# A minibinder against a Burkholderiaceae UPF0102 protein

Target, UPF0102 protein CAGGBEG34_180034: MMICNTHVKGASFETRALHYLQARALKCVARNVRFRCGEIDLVMRDASSVLVFVEVRARAGSHYGGALASIDQAKRARIQRAAHAYLSGWRGPLPACRFDTVTFDGAQVVWLRNAFSADTV

Starting minibinder, 68 residues: MIEKRIVRDKKEIKRLIKIGKEEAKRRGKKNLFAWLLPTGDPNIRILAVPARDKKGNPILTLLIQRRN

Predicted starting complex, target first:
């Protein structure tokens, strides 16, 4: 498997993010969902049955931009395409959906609900 | 089965998202990325999903589900 040091640790961060969200009453639906058009790190379901697409990030707080920096437009587009592809095969009643990030910034974990800021289209 | 319809008109996209946000608010849900639209027919579900076309232009995909 071709990996870089950050991505190997990123896989560990994905598991940590999963456990963090599970401790906060979210249920795991899928992990590492990949399509030709994009990918989703975690798909979770909250207590209200909202489907939550999750991007896991690390090392956002040591330099410029920090852990609170918004997701760039290209990454946003890939996430949107992957979410669309995922929903096209959805079984059961279609759910409302949310997009969150979980960012590891040193020892700090930042869970940002609504990572696509208001007026996302 | 889920049918798909693409909305490309910017005014219509904004109108539909506003409707979806209002419906979400009535249901006590906020911070959504994709919204259920009211249909008036309990056998039809419509999910409005923001997307982008290959050129990066914003579109809105409507996923239309009839009761099974």
């Amino acid at each position: 498997m071709m990996i870089c040091n950050t991505h190997v640790k990123g896989a560990s961060f994905e598991t940590r993010a999963l456990h963090y969200l599970q401790a906060r009453a979210l249920k795991c639906v899928a992990r590492n969902v990949r399509f030709r058009c994009g990918e989703i790190d975690l798909v979770m379901r909250d207590a209200s049955s909202v489907l939550v697409f999750v991007e896991v990030r690390a090392r956002a707080g040591s330099h410029y931009g920090g852990a609170l920096a918004s997701i760039d437009q290209a990454k946003r587009a890939r996430i949107q395409r992957a979410a669309h592809a995922y929903l096209s095969g959805w079984r059961g009643p279609l759910p409302a959906c949310r997009f969150d990030t979980v960012t590891f910034d040193g020892a700090q974990v930042v869970w940002l609900r609504n990572a696509f800021s208001a007026d996302t289209v | 089965m889920i049918e798909k319809r693409i909305v490309r008109d910017k005014k219509e996209i904004k109108r539909l998202i506003k409707i979806g946000k209002e419906e979400a608010k009535r249901r006590g849900k906020k911070n959504l990325f994709a919204w259920l639209l009211p249909t008036g027919d309990p056998n039809i579900r419509i999910l409005a999903v923001p997307a982008r076309d290959k050129k990066g232009n914003p579109i809105l995909t409507l996923l239309i589900q009839r009761r099974n």

The site on the target spans a helix carrying Gln80, His84 and Leu87, a loop through Gly92 to Ala96, and a strand from Cys97 to Phe99. At the start, binder Ile2, Arg45, Leu47, Leu63 and Gln65 gather around target Leu94, while binder Thr61 rests on target His84. The structures are computed, and every verdict on binding is a prediction drawn from a modelled interface rather than a measurement.

Each candidate is made from the best design so far and compared with it. All mutations are in the binder.

## The target strand from Cys97 to Phe99

The first candidate carries Phe33Ser, in the binder's second strand, and is expected to enhance affinity greatly. The phenylalanine lies against target Gln80, Ala83, Arg98 and Phe116. With serine the pose shifts: the residue pairs backbone to backbone with target Cys97, sits against Arg98 and Phe99, and hydrogen-bonds to the Phe99 backbone and to Asn114. Binder Leu36 also reaches target Pro95. A small polar side chain probably lets the two strands come close enough to pair. Ser33 is carried forward.

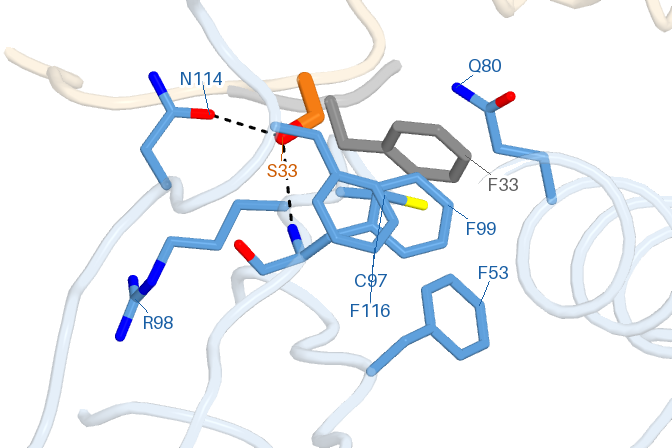
Phe33Ser near target Cys97, Arg98, Phe99 and Asn114, with the old side chain in gray, the new one in orange and target residues in blue. Only one of the repeated predictions is pictured each time, with dashes for its possible hydrogen bonds; only those that persist from model to model count as bonds in the text.

At the same position, Ser33Ile is expected to reduce affinity sharply. The complex cannot be modelled reliably, so there are no new contacts to read. Isoleucine is bulkier, branches next to the backbone and has no hydroxyl, which may make it a poor substitute where serine hydrogen-bonds to the target. Ser33 stays.

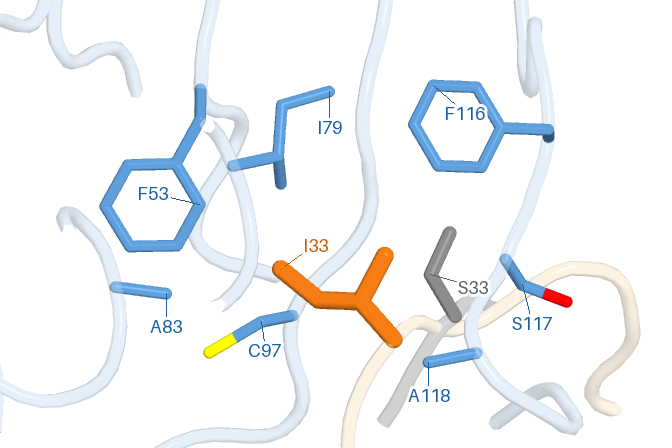
Ser33Ile with target Phe53, Ala83, Cys97 and Phe116.

Combining Ile17Met with Ser33Arg brings a large expected reduction in affinity, again without a dependable pose. Ile17, in the binder's helix, has no consistent contact with the target. The long, charged arginine at the strand pairing is therefore the likelier cause, though this candidate does not separate the two. Neither is kept.

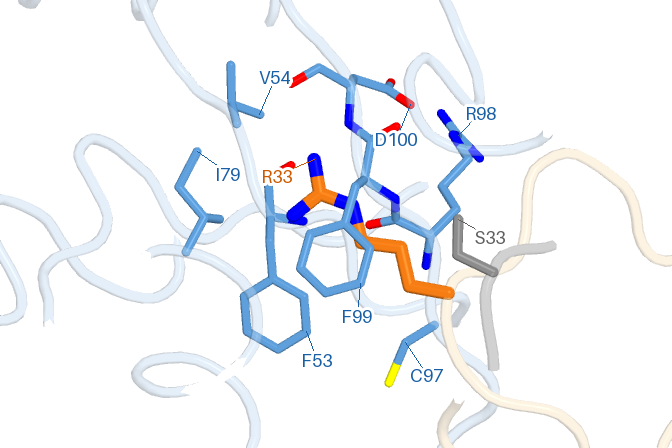
Ser33Arg, with the variant laid onto the earlier design's pose, beside target Cys97, Arg98, Phe99 and Asp100.

## The target helix and the loop that follows it

Ala51Met, in the binder's third strand, is expected to enhance affinity. Alanine only grazes target Gln80, whereas methionine settles against Arg81 and His84 on the target helix. Its long, flexible side chain seems to span a gap, and both partners offer surface for packing despite their polarity: the carbon chain of arginine and the ring of histidine. Met51 joins the best design so far.

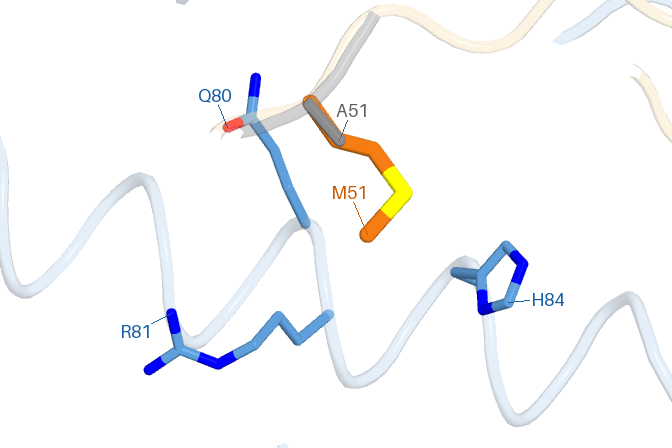
Ala51Met with target Gln80, Arg81 and His84.

In the same strand, Leu47Met is expected to reduce affinity greatly. Leucine makes hydrophobic contact with target Leu87 and Leu94, and the methionine variant finds no trustworthy placement. Both side chains are nonpolar, so the compact, branched shape of leucine may be what matters. Leu47 is retained.

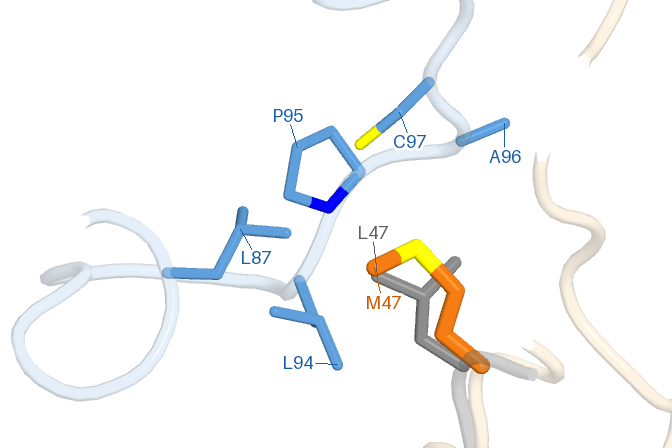
Leu47Met with target Leu87, Leu94 and Pro95.

For Leu36Ala, in the binder's second strand, the prediction is a steep fall in affinity. Leucine covers target Pro95 and Ala96, and with alanine the binder's position becomes uncertain. A lone methyl group is probably too short to reach this nonpolar stretch of the loop. The mutation is set aside.

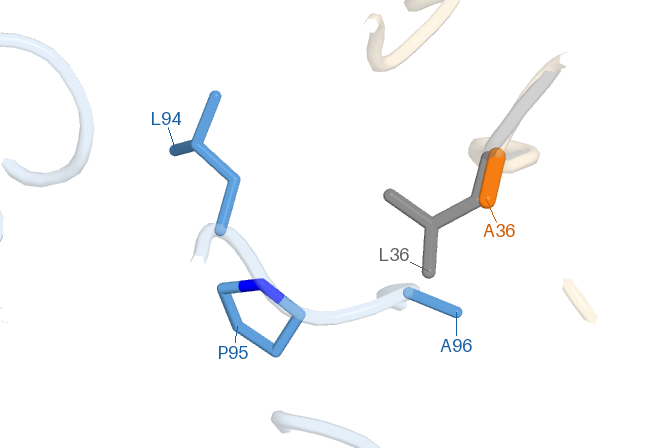
Leu36Ala with target Leu94, Pro95 and Ala96.

## The binder's helix, ends and loops

Lys11Glu reverses a charge in the binder's helix and is expected to leave affinity about the same. Neither side chain keeps any contact with the target, which fits the neutral result. Lys11 stays.

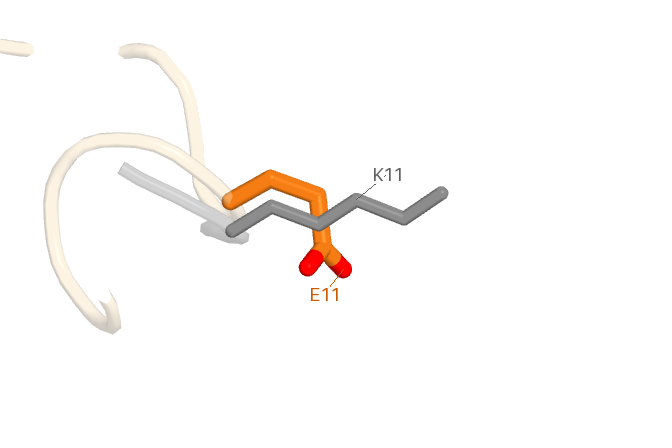
Lys11Glu, with no target residue close enough to be drawn.

Together, Ile2Met and Lys29Leu are expected to enhance affinity. In the binder's first strand, Met2 touches target Ser88 and Leu94, just as isoleucine does. In a binder loop, Leu29 gives up the lysine's hydrogen bond to the backbone of target Ser48 but stays against target Val50. Leucine may be a better nonpolar partner for that valine, or methionine may fit its site more closely, but the contacts do not settle it. Both are carried forward.

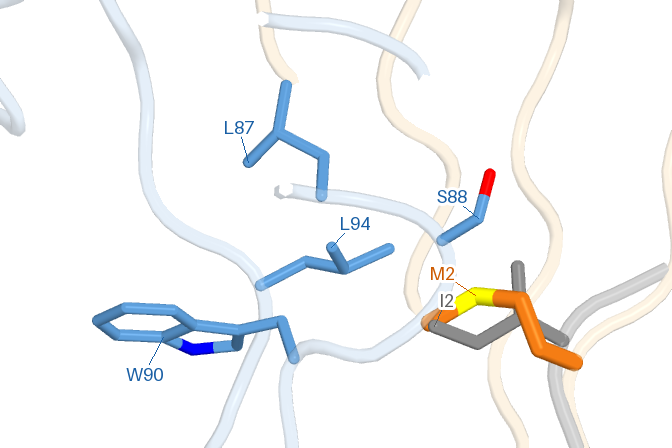
Ile2Met with target Leu87, Ser88, Trp90 and Leu94.

Little change in affinity is expected from Arg67Leu, near the binder's C-terminus. Arginine has no lasting partner on the target, while leucine rests on target Pro93. A contact so near the end of the chain may be too exposed or mobile to add much. The mutation is not kept.

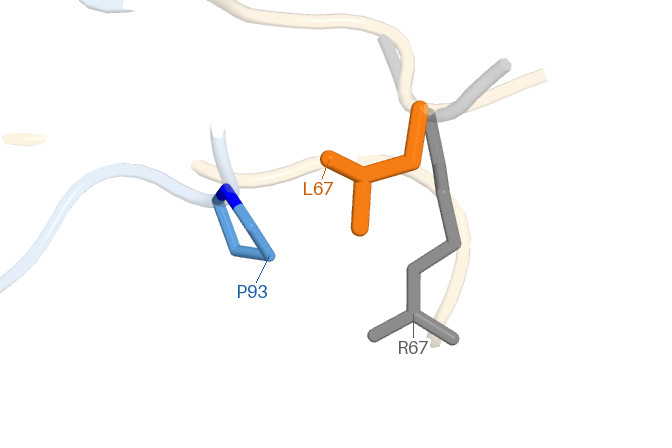
Arg67Leu with target Pro93.

## Across the binder's sheet

The next candidate pairs Val49Met, in the third strand, with Leu63Ile, in the fourth, and is expected to enhance affinity. Binder Val49 only brushes target Leu87, whereas Met49 lies on target His84. Binder Ile63 keeps the leucine's contacts with target His84 and Leu87 and adds Leu94.

Other contacts rearrange. Binder Asn31 now meets target Arg113, and binder Met51 reaches target Gln80. Meanwhile binder Leu47 leaves target Leu87 and Leu94, and binder Thr61 leaves target His84. The gain may come from a better overall fit along the target helix, and it cannot be assigned to either mutation alone. Both enter the best design so far.

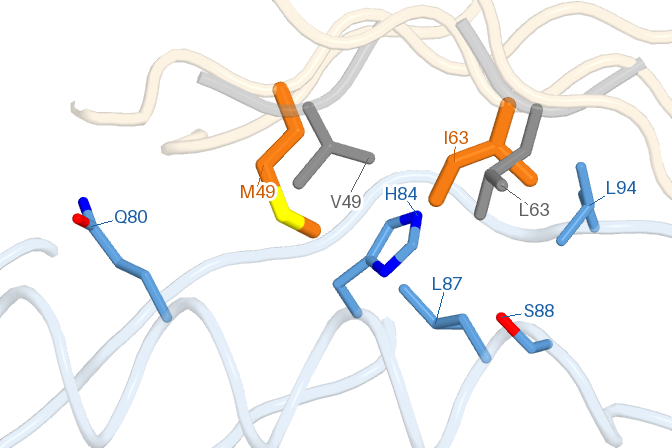
Leu63Ile and Val49Met with target Gln80, His84, Leu87 and Leu94.

Lys4Glu with Ser33Ile is expected to reduce affinity. Lys4, in the binder's first strand, leans on target His84, a contact that glutamate does not maintain. The binder adopts a different pose, in which Ile33 touches target Leu87, Cys97, Phe99 and Thr120 but makes none of the serine's hydrogen bonds. The new packing apparently fails to make up for what is lost. This agrees with the earlier Ser33Ile result, although Glu4 may contribute. Both are dropped.

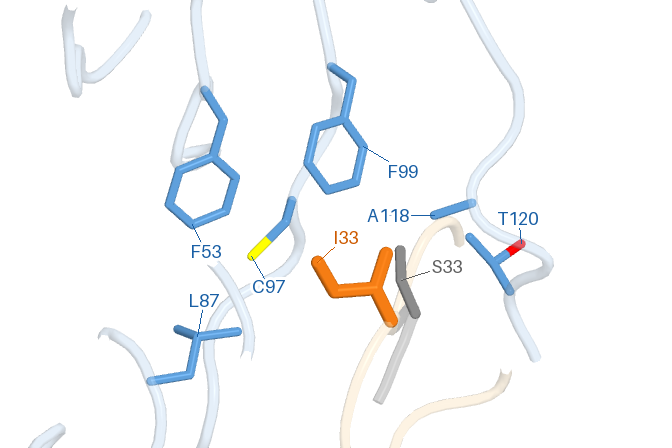
Ser33Ile, with the old binder laid onto the new pose, beside target Leu87, Cys97, Phe99 and Thr120.

With Asn31Gln and Gln65Val, affinity is expected to fall substantially. In a binder loop, Gln31 hydrogen-bonds to target Arg113, which asparagine simply rests against. In the fourth strand, binder Gln65 hydrogen-bonds to the backbone of target Gly92 and Leu94 and lies along Pro93 and Leu94, whereas valine hardly reaches Leu94. Binder Met2 also loses target Leu94, and binder Arg52 loses its hydrogen bond to target Gln73. Removing the amide that holds the target loop is a plausible cause, though it is not tested alone. Neither mutation is kept.

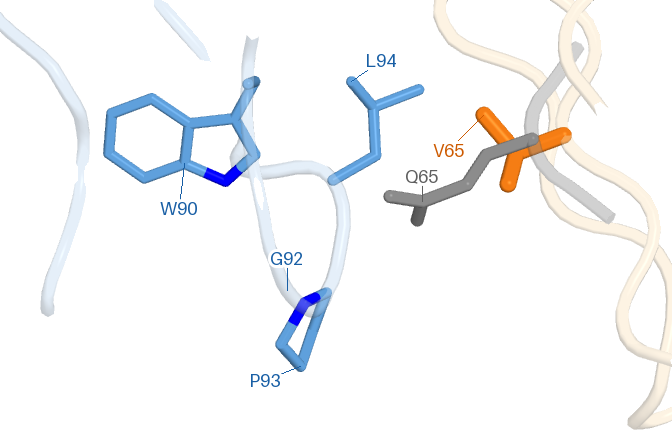
Gln65Val with target Gly92, Pro93 and Leu94.

Ala34Met and Ile63Tyr, in the second and fourth strands, are together expected to reduce affinity. Binder Met34 preserves the alanine's backbone pairing with target Cys97 and adds packing against target Phe53, Leu87, Cys97 and Phe99. Binder Tyr63 stays on target His84 and Leu87 and hydrogen-bonds to the histidine, but lets go of Leu94.

Elsewhere, binder Leu47 gains target Leu94 as binder Leu36 loses it. Target Gln80 gains a contact with binder Met49 but loses its hydrogen bond to the backbone of binder Pro50, and binder Arg52 no longer lies against target Gln73. The added bulk may disturb the surrounding fit by more than the new contacts repay. Ala34 and Ile63 stay.

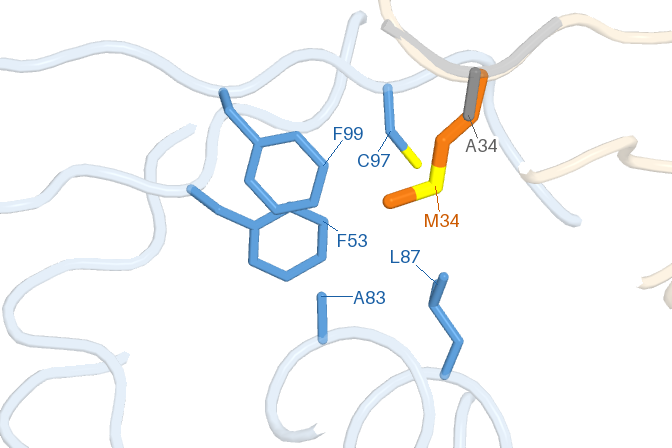
Ala34Met with target Phe53, Leu87, Cys97 and Phe99.

## The rim of the interface

Met2Ile combined with Arg67Leu leaves expected affinity essentially unchanged. Binder Ile2 holds target Ser88 but loses Leu94, and binder Leu67 again picks up target Pro93. Since Arg67Leu is neutral on its own, position 2 appears to accept either hydrophobic side chain. The best design so far is unchanged.

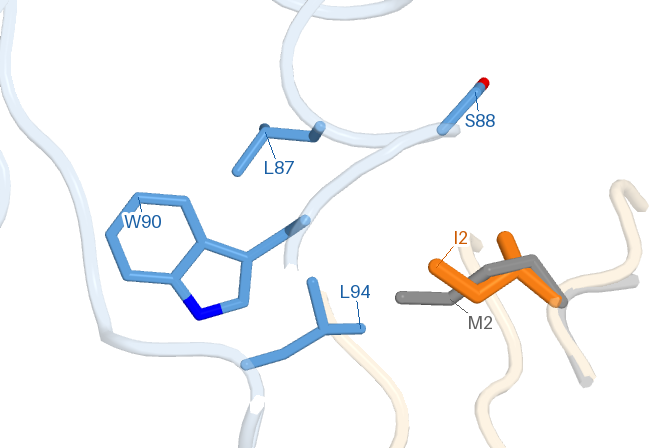
Met2Ile with target Ser88, Trp90 and Leu94.

Another candidate joins Lys18Arg to Arg67Leu, and its affinity is expected to be about the same. Position 18, in the binder's helix, engages the target with neither basic side chain. Binder Leu67 adds its contact with target Pro93, once more without evident benefit. Neither is carried forward.

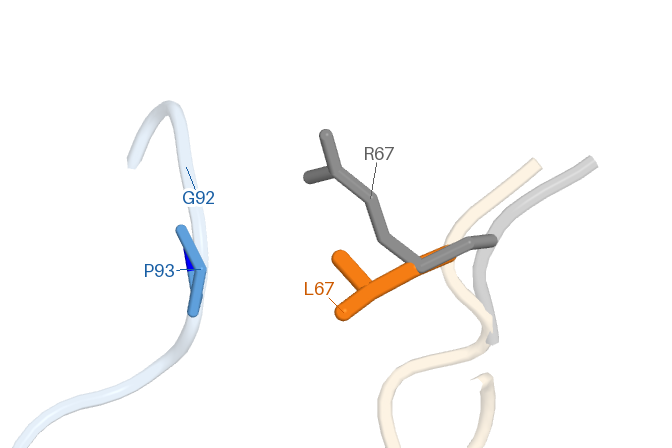
Arg67Leu with target Gly92 and Pro93.

Arg52Lys, in the binder's third strand, is expected to have little effect on affinity. Arginine both hydrogen-bonds to and lies against target Gln73, while lysine only skims Gln73 and Gln80. That hydrogen bond seems to be worth little, perhaps because water can take its place. Arg52 remains.

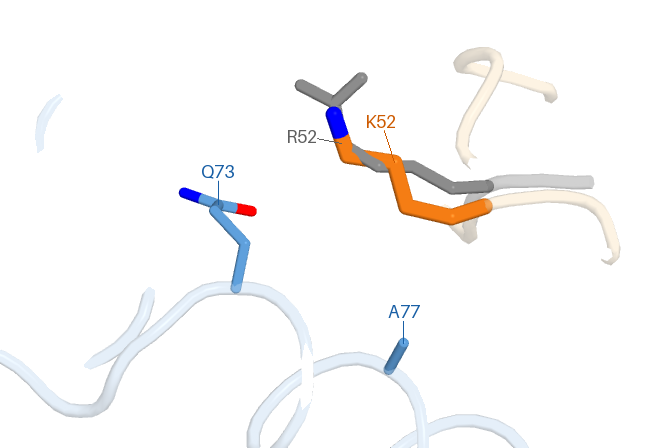
Arg52Lys with target Gln73 and Ala77.

With Arg67Tyr, predicted affinity holds steady. The ring makes only glancing contact with target Gly92 and Pro93, where arginine has no regular contact. Like leucine, it seems to find little to gain at this end of the binder, and it is not adopted.

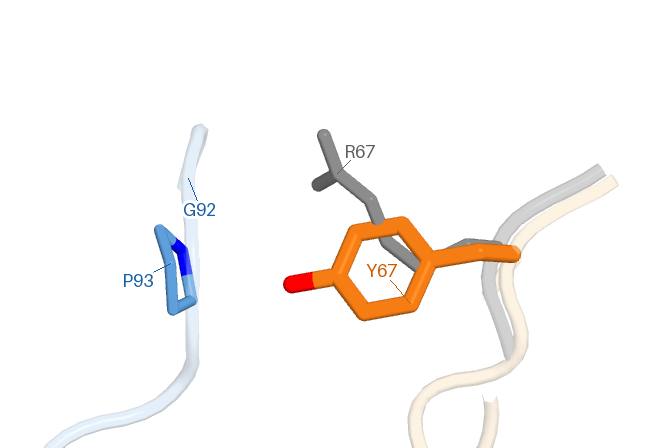
Arg67Tyr with target Gly92 and Pro93.

Arg52His is expected neither to enhance nor to reduce affinity appreciably. The shorter histidine loses the hydrogen bond to target Gln73 and only lightly touches Gln73 and Gln80. Taken with the lysine result, this suggests that the reach of arginine is not essential here. The mutation is not kept.

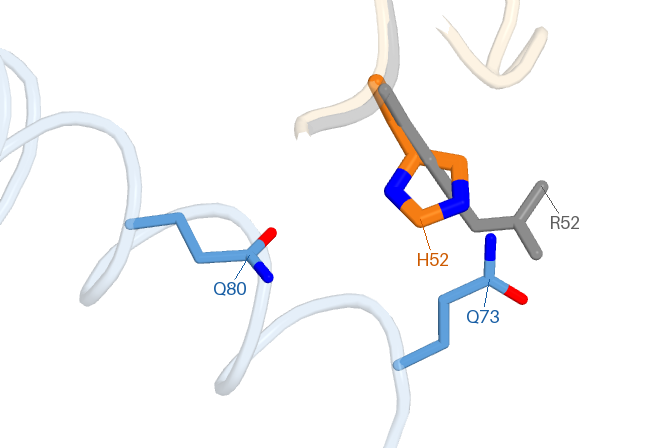
Arg52His with target Gln73 and Gln80.

## The whole interface

The best design overall carries Ile2Met, Lys29Leu, Phe33Ser, Val49Met, Ala51Met and Leu63Ile. Its interface is modelled with confidence, and its expected affinity is far higher than that of the start.

Final sequence: MMEKRIVRDKKEIKRLIKIGKEEAKRRGLKNLSAWLLPTGDPNIRILAMPMRDKKGNPILTLIIQRRN

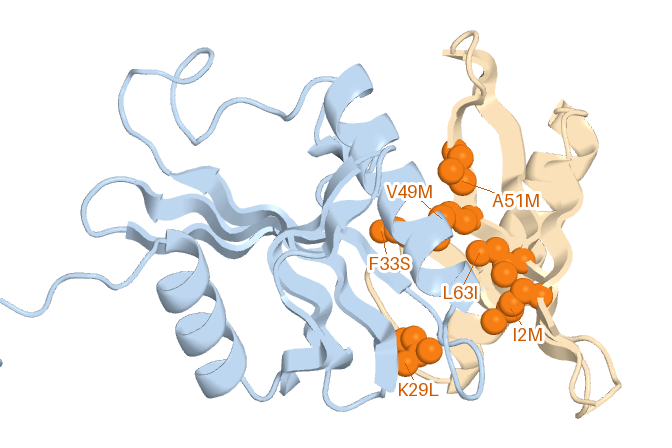
The whole final complex, with the target in pale blue, the binder in pale orange and the side chains that differ from the start as orange spheres.

The predictions favor a binder that pairs its backbone with target Cys97 through small residues at positions 33 and 34. Serine at 33, which also hydrogen-bonds to target Phe99 and Asn114, fares much better than phenylalanine or isoleucine. Along the target helix from Gln80 to Leu87, they favor nonpolar binder side chains with enough reach: Met51, and Met49 together with Ile63. At the target loop from Gly92 to Ala96, they favor hydrophobic cover from binder Leu36, with binder Arg45 and Gln65 supplying hydrogen bonds to the target backbone. Binder Met2 and Leu29, favored as a pair, provide nonpolar contacts at the edges.

The predictions argue against bulk at binder position 33, shortening Leu36, and replacing Leu47 with methionine, although Leu47 no longer contacts the target in the final model. On the evidence of paired mutations only, they also disfavor removing the Gln65 amide and enlarging positions 34 and 63 together. Binder positions 11, 18, 52 and 67 tolerate the substitutions tried, and an added contact is not in itself a sign of higher predicted affinity.